# Designing a minibinder for HdeA

The binder covers a mostly helical surface of the Providencia acid stress chaperone HdeA, where hydrophobic side chains lie between an acidic edge and flanking loops. All structures and binding effects here are computed, and none is an experimental measurement.

Target sequence: MKKYFVIGAVITSLASMSAMAADKKDEAKPVAEWTCEEFLAIDDNFYPTAVGVGELLTKKDKVEDAVLDVDGIQTITPLVIDACKKDTKANFVEQVKKAKQ

Starting binder: SSKEEKLQKILESFKKEMIALFMEAIKRIMDAEDDKELEKLLKKYKKEFKKIEKELEAEVGEEDDEEVKKLKKTIKMLMALLQDLVNYRKEN

Here is the predicted structure of the unmutated complex.
């Protein structure tokens, strides 16, 4: 279930990470800018992967606190999917934050 | 259908490869010690995912299957996720 440990990262607000728009030609935009529609457009097998990274990027904690919670991710993933289907124009990362609450 | 079964086997193989590659990339990005290593890893794994995208296109071409379209989109979104992880690491 747990595939890796996160070490060495010091938190910075995701709001302070500006979008790196330089490479948008062949790649999707930064995850902080994803709409729910864009999230829902990926292959279903990767929804937990996207939710997990999205959740990781919202953490402002020390690196030792940034461990992927596989069970928590699996619990919130259906909630994120359901919320995103109800409002496809919503921001994906905000739906991840809400599902954690 | 035999055609649909063959396509599903091809797609399952690509999904397994993509998952394994992405998990390896996360581990190495989170374990990296400096920005130079982070940029090297990002360049490496973007190249690997672009290679997978080309291989997928060669195997299935421009199939009008929704799962193929989703998987191609997923490759692009995985590369964007890696970029965001590297940016996160460089600022933390």

The 92-residue binder meets the target through helices 1 and 3. Each step makes replacements in the reference, the best design so far, and is compared with it.

## The margins and the hydrophobic patch

Step 1. Binder Lys27 and Lys50 make no steady contact with the target. If we change lysine 27 to valine and lysine 50 to threonine, do we lose affinity?

Prediction: No, affinity is kept, and the reference stays. Neither new residue engages the target, which probably explains the indifference, although binder Met30 now meets target Leu56.

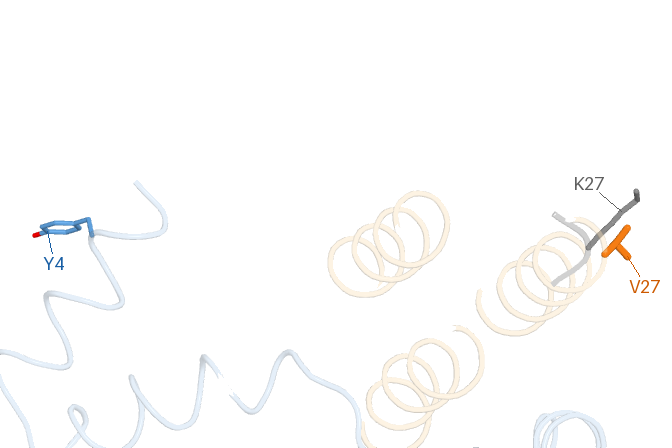
Lysine 27 to valine with target Tyr4; close-ups show the old side chain gray, the new one orange and target residues blue. Only one of the repeated predictions is pictured each time, with dashes for its possible hydrogen bonds; a bond that most other predictions lack is treated as absent in the text.

Step 2. Binder Leu85, on helix 3, only grazes target Leu57. Does changing leucine 85 to aspartate reduce binding?

Prediction: Yes, sharply, so it is dropped. The binder has no reliable placement. Even a light contact can lie in hydrophobic surroundings, where a carboxylate would likely shed water without finding a partner.

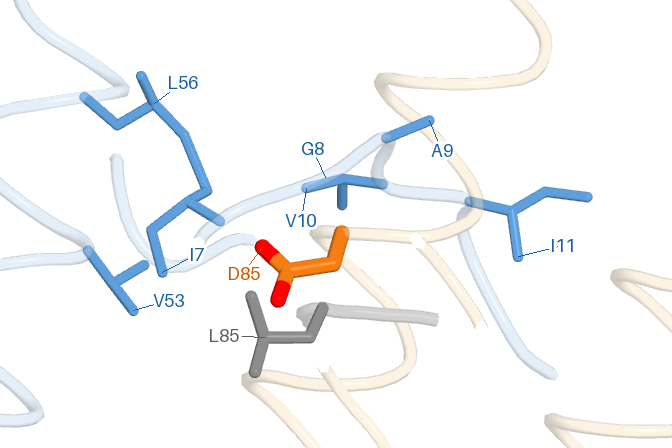
Leucine 85 to aspartate, with target residues including Val53 and Leu56.

Step 3. Binder Leu81 rests on target Val31, Trp34 and Val53, one turn from binder Leu85. Can you tell me whether leucine 81 to alanine, together with leucine 85 to glutamine, affects binding?

Prediction: It seems to: binding weakens greatly, and the pair is discarded. Again the binder's position is uncertain. Lost bulk, added polarity or both could be responsible.

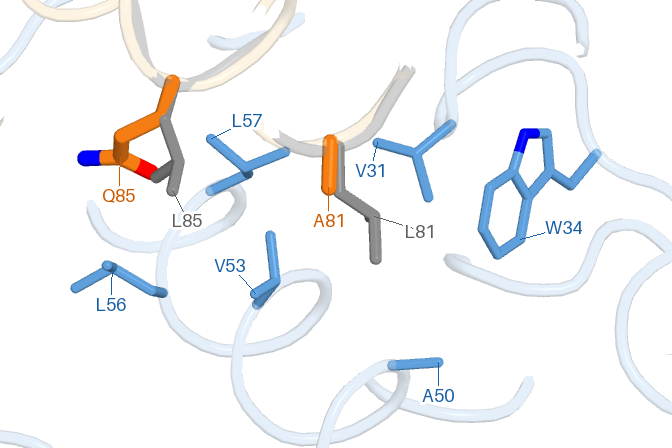
Leucine 81 to alanine and leucine 85 to glutamine on the reference pose, with target Val31, Trp34, Val53 and Leu57.

Step 4. Is leucine 81 to alanine alone, at that same contact with target Val31, Trp34 and Val53, a gain or a loss?

Prediction: Seemingly neither, and the reference stands. Ala81 touches only target Val53, but the binder shifts, and its Met30 and Leu85 reach target Leu56 while its Leu71 reaches target Phe46. These contacts may compensate. The loss in step 3 therefore points to Gln85, alone or in combination.

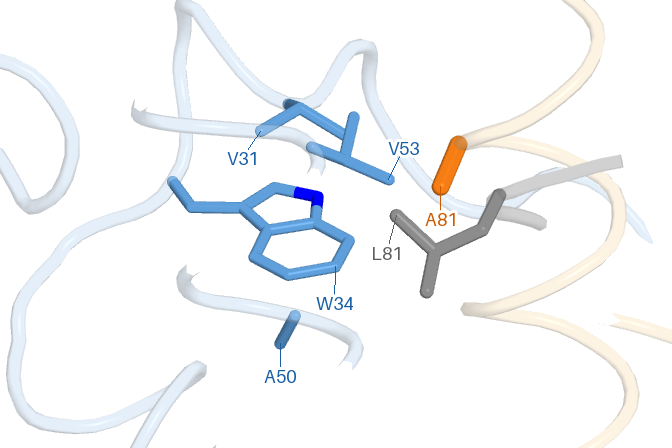
Leucine 81 to alanine, with target Val31, Trp34, Ala50 and Val53.

Step 5. Binder Glu67 sits near the like charge of target Asp43, and binder Arg89 has no steady partner. Say we engineer glutamate 67 to serine and arginine 89 to tyrosine: gain, loss or no real change?

Prediction: No real change, so neither is kept. The pose shifts, the like-charge pairing disappears and Tyr89 lies against target Val63. The contacts do not explain why this brings no benefit.

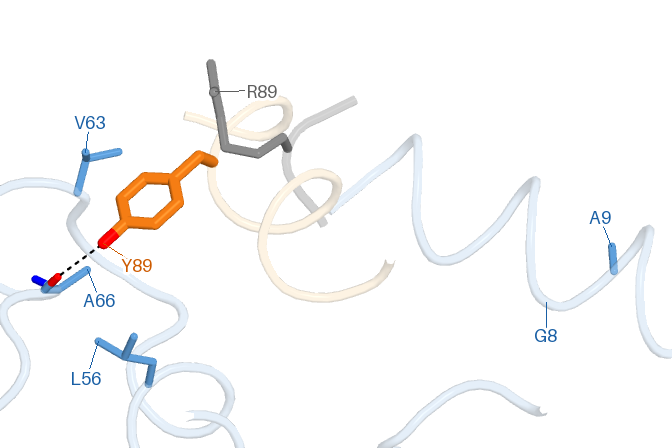
Arginine 89 to tyrosine, with target Leu56, Val63 and Ala66.

## The acidic edge and the central contacts

Step 6. Binder Met30 has no steady contact, while binder Lys70 leans on target Asp43 and forms a salt bridge with Asp44. If we change methionine 30 to leucine and lysine 70 to arginine, do we lose affinity?

Prediction: No, we gain it, and this becomes the reference. Arg70 keeps the salt bridge, lies against target Ala41 and Ile42, and hydrogen-bonds to target Tyr47 and the backbone of Leu40 and Ile42. Leu30 brushes target Val63. Arginine's several hydrogen-bond donors plausibly suit this edge, though neither replacement is tested alone.

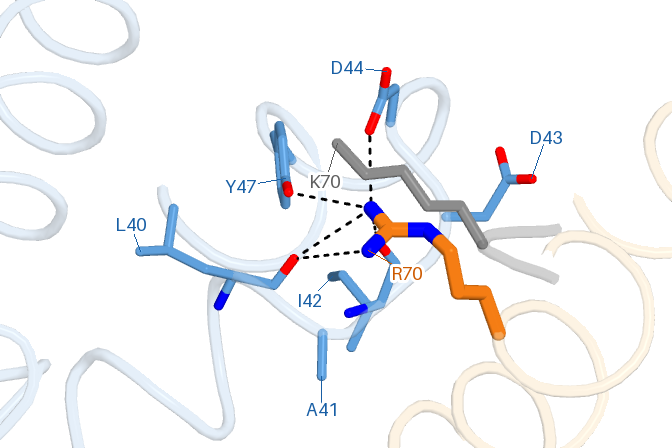
Lysine 70 to arginine, with target Leu40, Ile42, Asp44 and Tyr47.

Step 7. Binder Asp31 has no steady partner, and binder Leu81 now touches target Val31, Trp34, Ala50 and Val53. Does aspartate 31 to alanine, with leucine 81 to methionine, reduce binding?

Prediction: No, it increases it, and both carry forward. Met81 keeps the same partners and Ala31 has none. Binder Asp84 gains target Leu57 and binder Leu85 gains target Val53, while binder Arg89 loses a contact with target Val63. Flexible methionine may let the helix settle, but the credit cannot be divided.

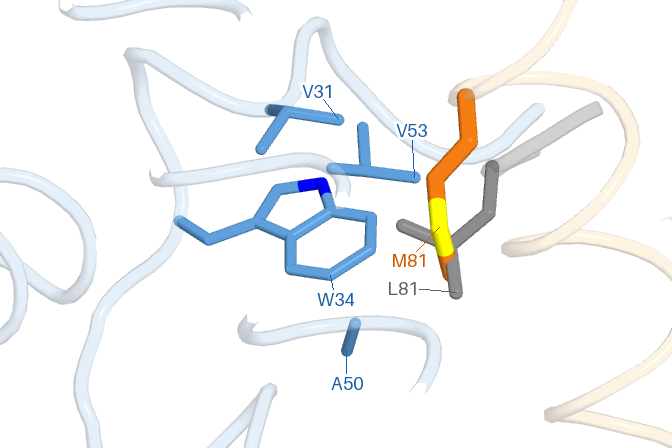
Leucine 81 to methionine, with target Val31, Trp34, Ala50 and Val53.

Step 8. Binder Lys15 forms a salt bridge with target Asp43 and touches Phe46. Binder Thr74 contacts target Ile42 and Phe46 and hydrogen-bonds to the Asp43 backbone. Do lysine 15 to methionine and threonine 74 to isoleucine affect binding?

Prediction: They seem to: binding weakens greatly, and both are rejected. No dependable pose emerges. Removing a charge and a hydroxyl probably deprives target Asp43 of two polar partners, and either loss could matter.

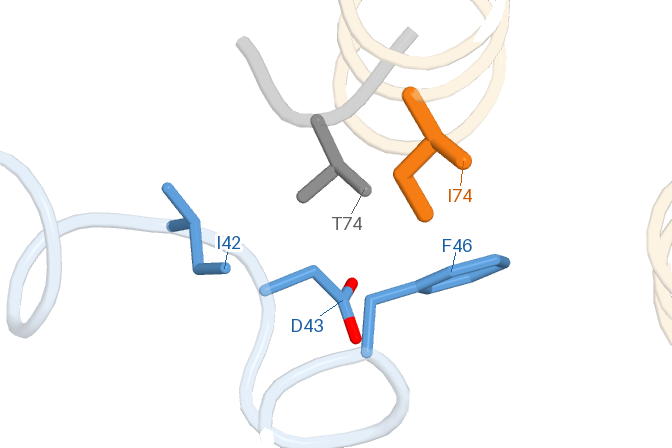
Threonine 74 to isoleucine, with target Ile42, Asp43 and Phe46.

Step 9. Binder Ile19 rests on target Phe46. In your view, is isoleucine 19 to methionine a gain or a loss?

Prediction: Seemingly a wash, leaving the reference as it is. The pose shifts, but Met19 still meets the ring, suggesting that either hydrophobic shape serves.

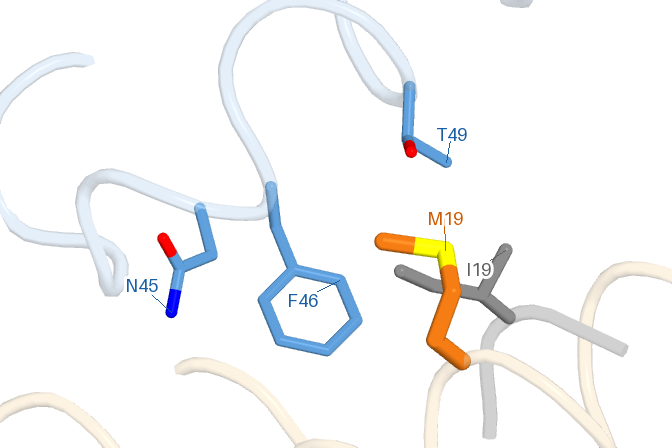
Isoleucine 19 to methionine, with target Asn45, Phe46 and Thr49.

Step 10. Binder Phe22 covers target Thr49 and Val53, and binder Met81 touches target Val31, Trp34, Ala50 and Val53. Say we engineer phenylalanine 22 to isoleucine and methionine 81 to leucine: gain, loss or no real change?

Prediction: No real change, and the reference remains. Ile22 reaches only target Thr49, while Leu81 keeps methionine's partners. Binder residues 84 and 85 lose the contacts gained in step 7, binder Lys15 leaves target Phe46, and binder Thr74 gains packing on target Asp43. Apparently neither Phe22 nor Met81 is indispensable.

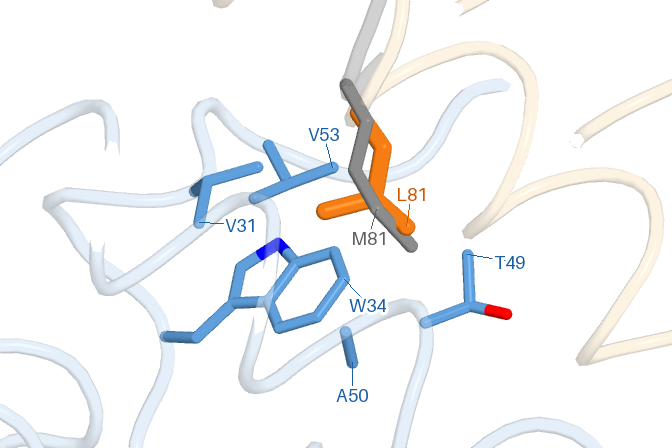
Methionine 81 to leucine, with target Val31, Trp34, Ala50 and Val53.

## The flanking loops and the faces of helices 3 and 1

Step 11. Binder Asp84 touches target Pro30, Val31 and Leu57 and hydrogen-bonds to the Val31 backbone. If we change aspartate 84 to serine, do we lose affinity?

Prediction: No, we gain it, and the variant becomes the reference. Ser84 contacts only target Val31 and retains the hydrogen bond. The likely advantage is keeping that bond without holding a charge against nonpolar neighbors.

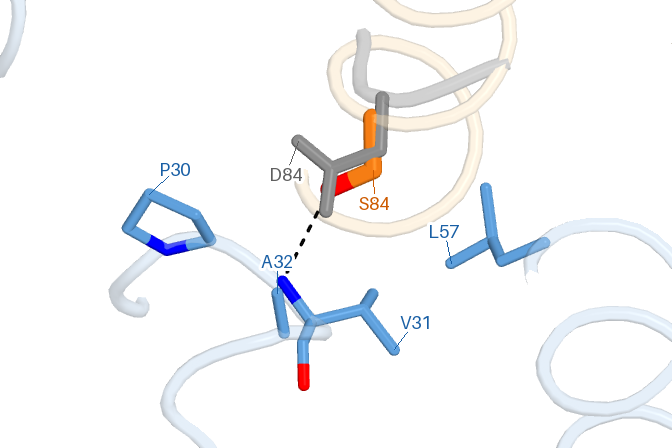
Aspartate 84 to serine, with target Pro30, Val31 and Leu57.

Step 12. Binder Lys73 lies against target Ala41. Does lysine 73 to isoleucine reduce binding?

Prediction: No, binding holds, and the reference is unchanged. Ile73 just skims target Ala41 and Ile42, probably burying too little surface to matter.

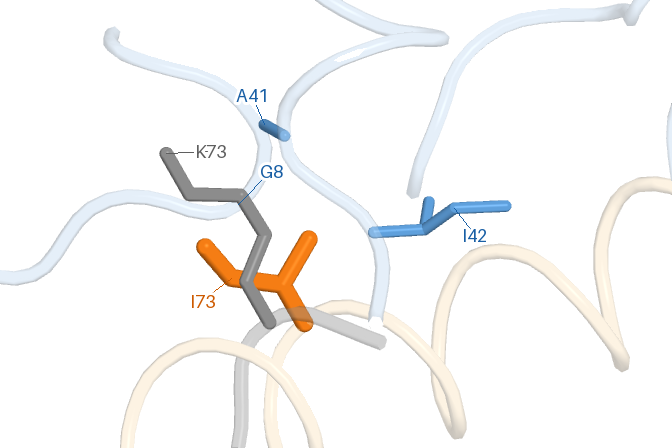
Lysine 73 to isoleucine, with target Ala41 and Ile42.

Step 13. Binder Lys15 pairs with target Asp43 and touches Phe46. Binder Arg70 pairs with target Asp44 and hydrogen-bonds to Leu40, Ile42 and Tyr47. Can you tell me whether lysine 15 to tryptophan, with arginine 70 to valine, affects binding?

Prediction: It seems to: binding weakens severely, so the pair is dropped. The binder cannot be placed with confidence. Neither newcomer can form a salt bridge, and tryptophan may also crowd the site; their separate effects are unknown.

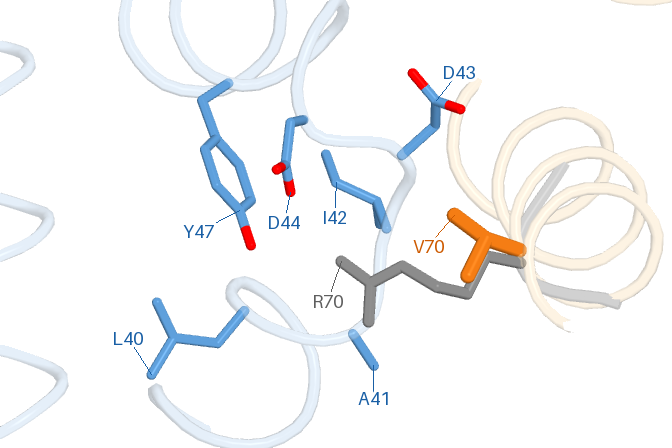
Arginine 70 to valine on the reference pose, with target Leu40, Ile42, Asp44 and Tyr47.

Step 14. Binder Lys3 has no steady contact, while binder Tyr88 touches target Leu57 and Val63 and hydrogen-bonds to the Lys59 backbone. Is lysine 3 to proline, with tyrosine 88 to lysine, a gain or a loss?

Prediction: Seemingly neither, and we keep the reference. Pro3 stays clear of the target. Lys88 preserves tyrosine's contacts and adds a hydrogen bond to the target Leu57 backbone, a residue that binder Ser84 now touches. A long chain with a donor tip apparently substitutes for the ring.

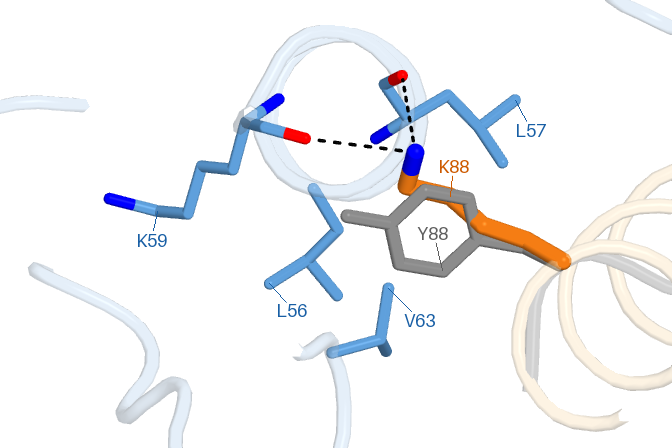
Tyrosine 88 to lysine, with the old binder laid on the new pose and target Leu57, Lys59 and Val63.

Step 15. Binder Ala80 sits against target Ala28. Say we engineer alanine 80 to glutamate: gain, loss or no real change?

Prediction: No real change, so alanine stays. Glu80 touches target Ala28 and Lys29 and hydrogen-bonds to Trp34. The cost of desolvating its charge may cancel the new contacts.

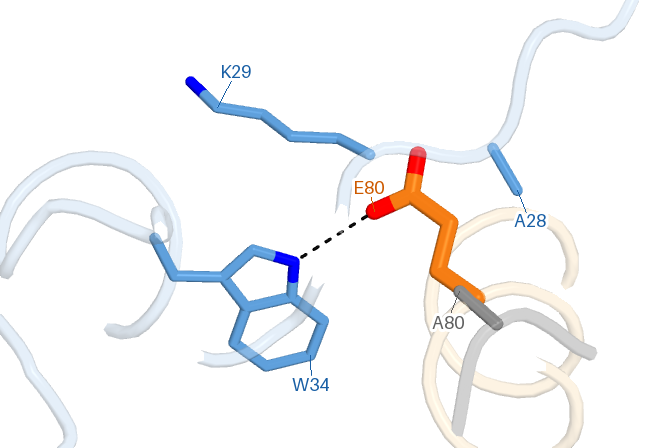
Alanine 80 to glutamate, with target Ala28, Lys29 and Trp34.

Step 16. Binder Met18 rests on target Phe46, and binder Phe22 on target Thr49 and Val53. If we change methionine 18 to phenylalanine and phenylalanine 22 to tryptophan, do we lose affinity?

Prediction: Yes, affinity falls steeply, and both are discarded. Each keeps its partners, and Trp22 adds a hydrogen bond to target Thr49. Binder Leu30 gains target Leu56, and binder Arg70 packs against target Asp43 while binder Leu71 leaves it. These contacts do not explain the loss, though two larger rings may strain the fit.

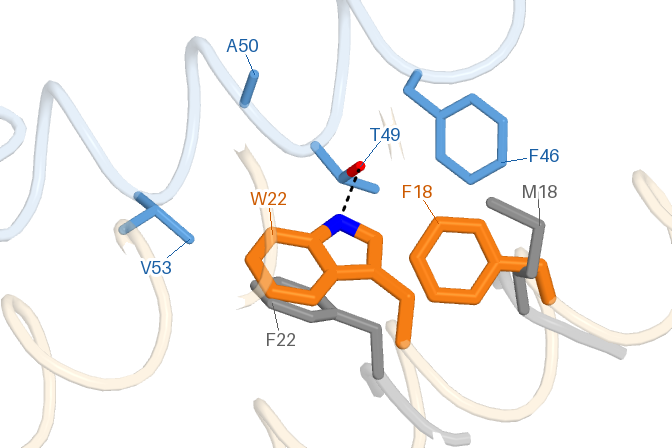
Methionine 18 to phenylalanine and phenylalanine 22 to tryptophan, with target Phe46, Thr49 and Val53.

## What HdeA wants from a binder

The best design comes from step 11 and carries Leu30, Ala31, Arg70, Met81 and Ser84. Its interface is confidently modelled, and it is predicted to bind far better than the start.

Final binder: SSKEEKLQKILESFKKEMIALFMEAIKRILAAEDDKELEKLLKKYKKEFKKIEKELEAEVGEEDDEEVKRLKKTIKMLMAMLQSLVNYRKEN

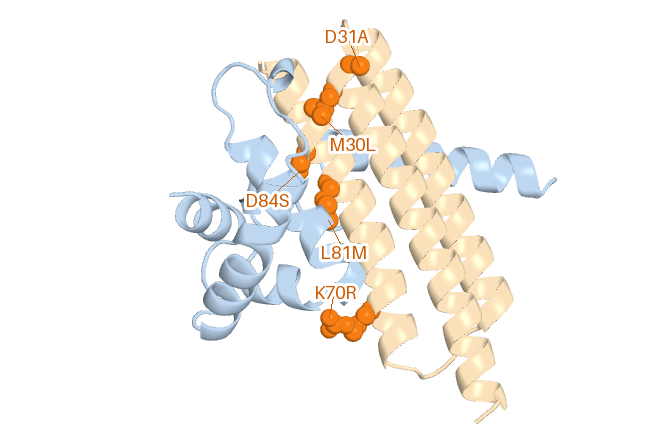
The final complex, with the target pale blue, the binder pale orange and side chains that differ from the start as orange spheres.

At the acidic edge, the predictions favor binder Lys15 and Arg70 opposite target Asp43 and Asp44, with binder Thr74 bonding to the target backbone, although these positions change only in paired replacements. They favor hydrophobic side chains at binder positions 18, 19, 22 and 78 over target Phe46, Thr49 and Val53, and at 77, 81 and 85 along target Trp34, Val31 and Leu56. Position 81 tolerates several sizes. Binder position 84 does better with a small, neutral hydrogen-bonding residue, and 88 accepts tyrosine or lysine.

The predictions argue against aspartate, and probably glutamine, at binder position 85, against stripping polar partners from the acidic edge, and against enlarging 18 and 22 together. Extra contacts at the rim, as at 80 and 89, bring no computed gain.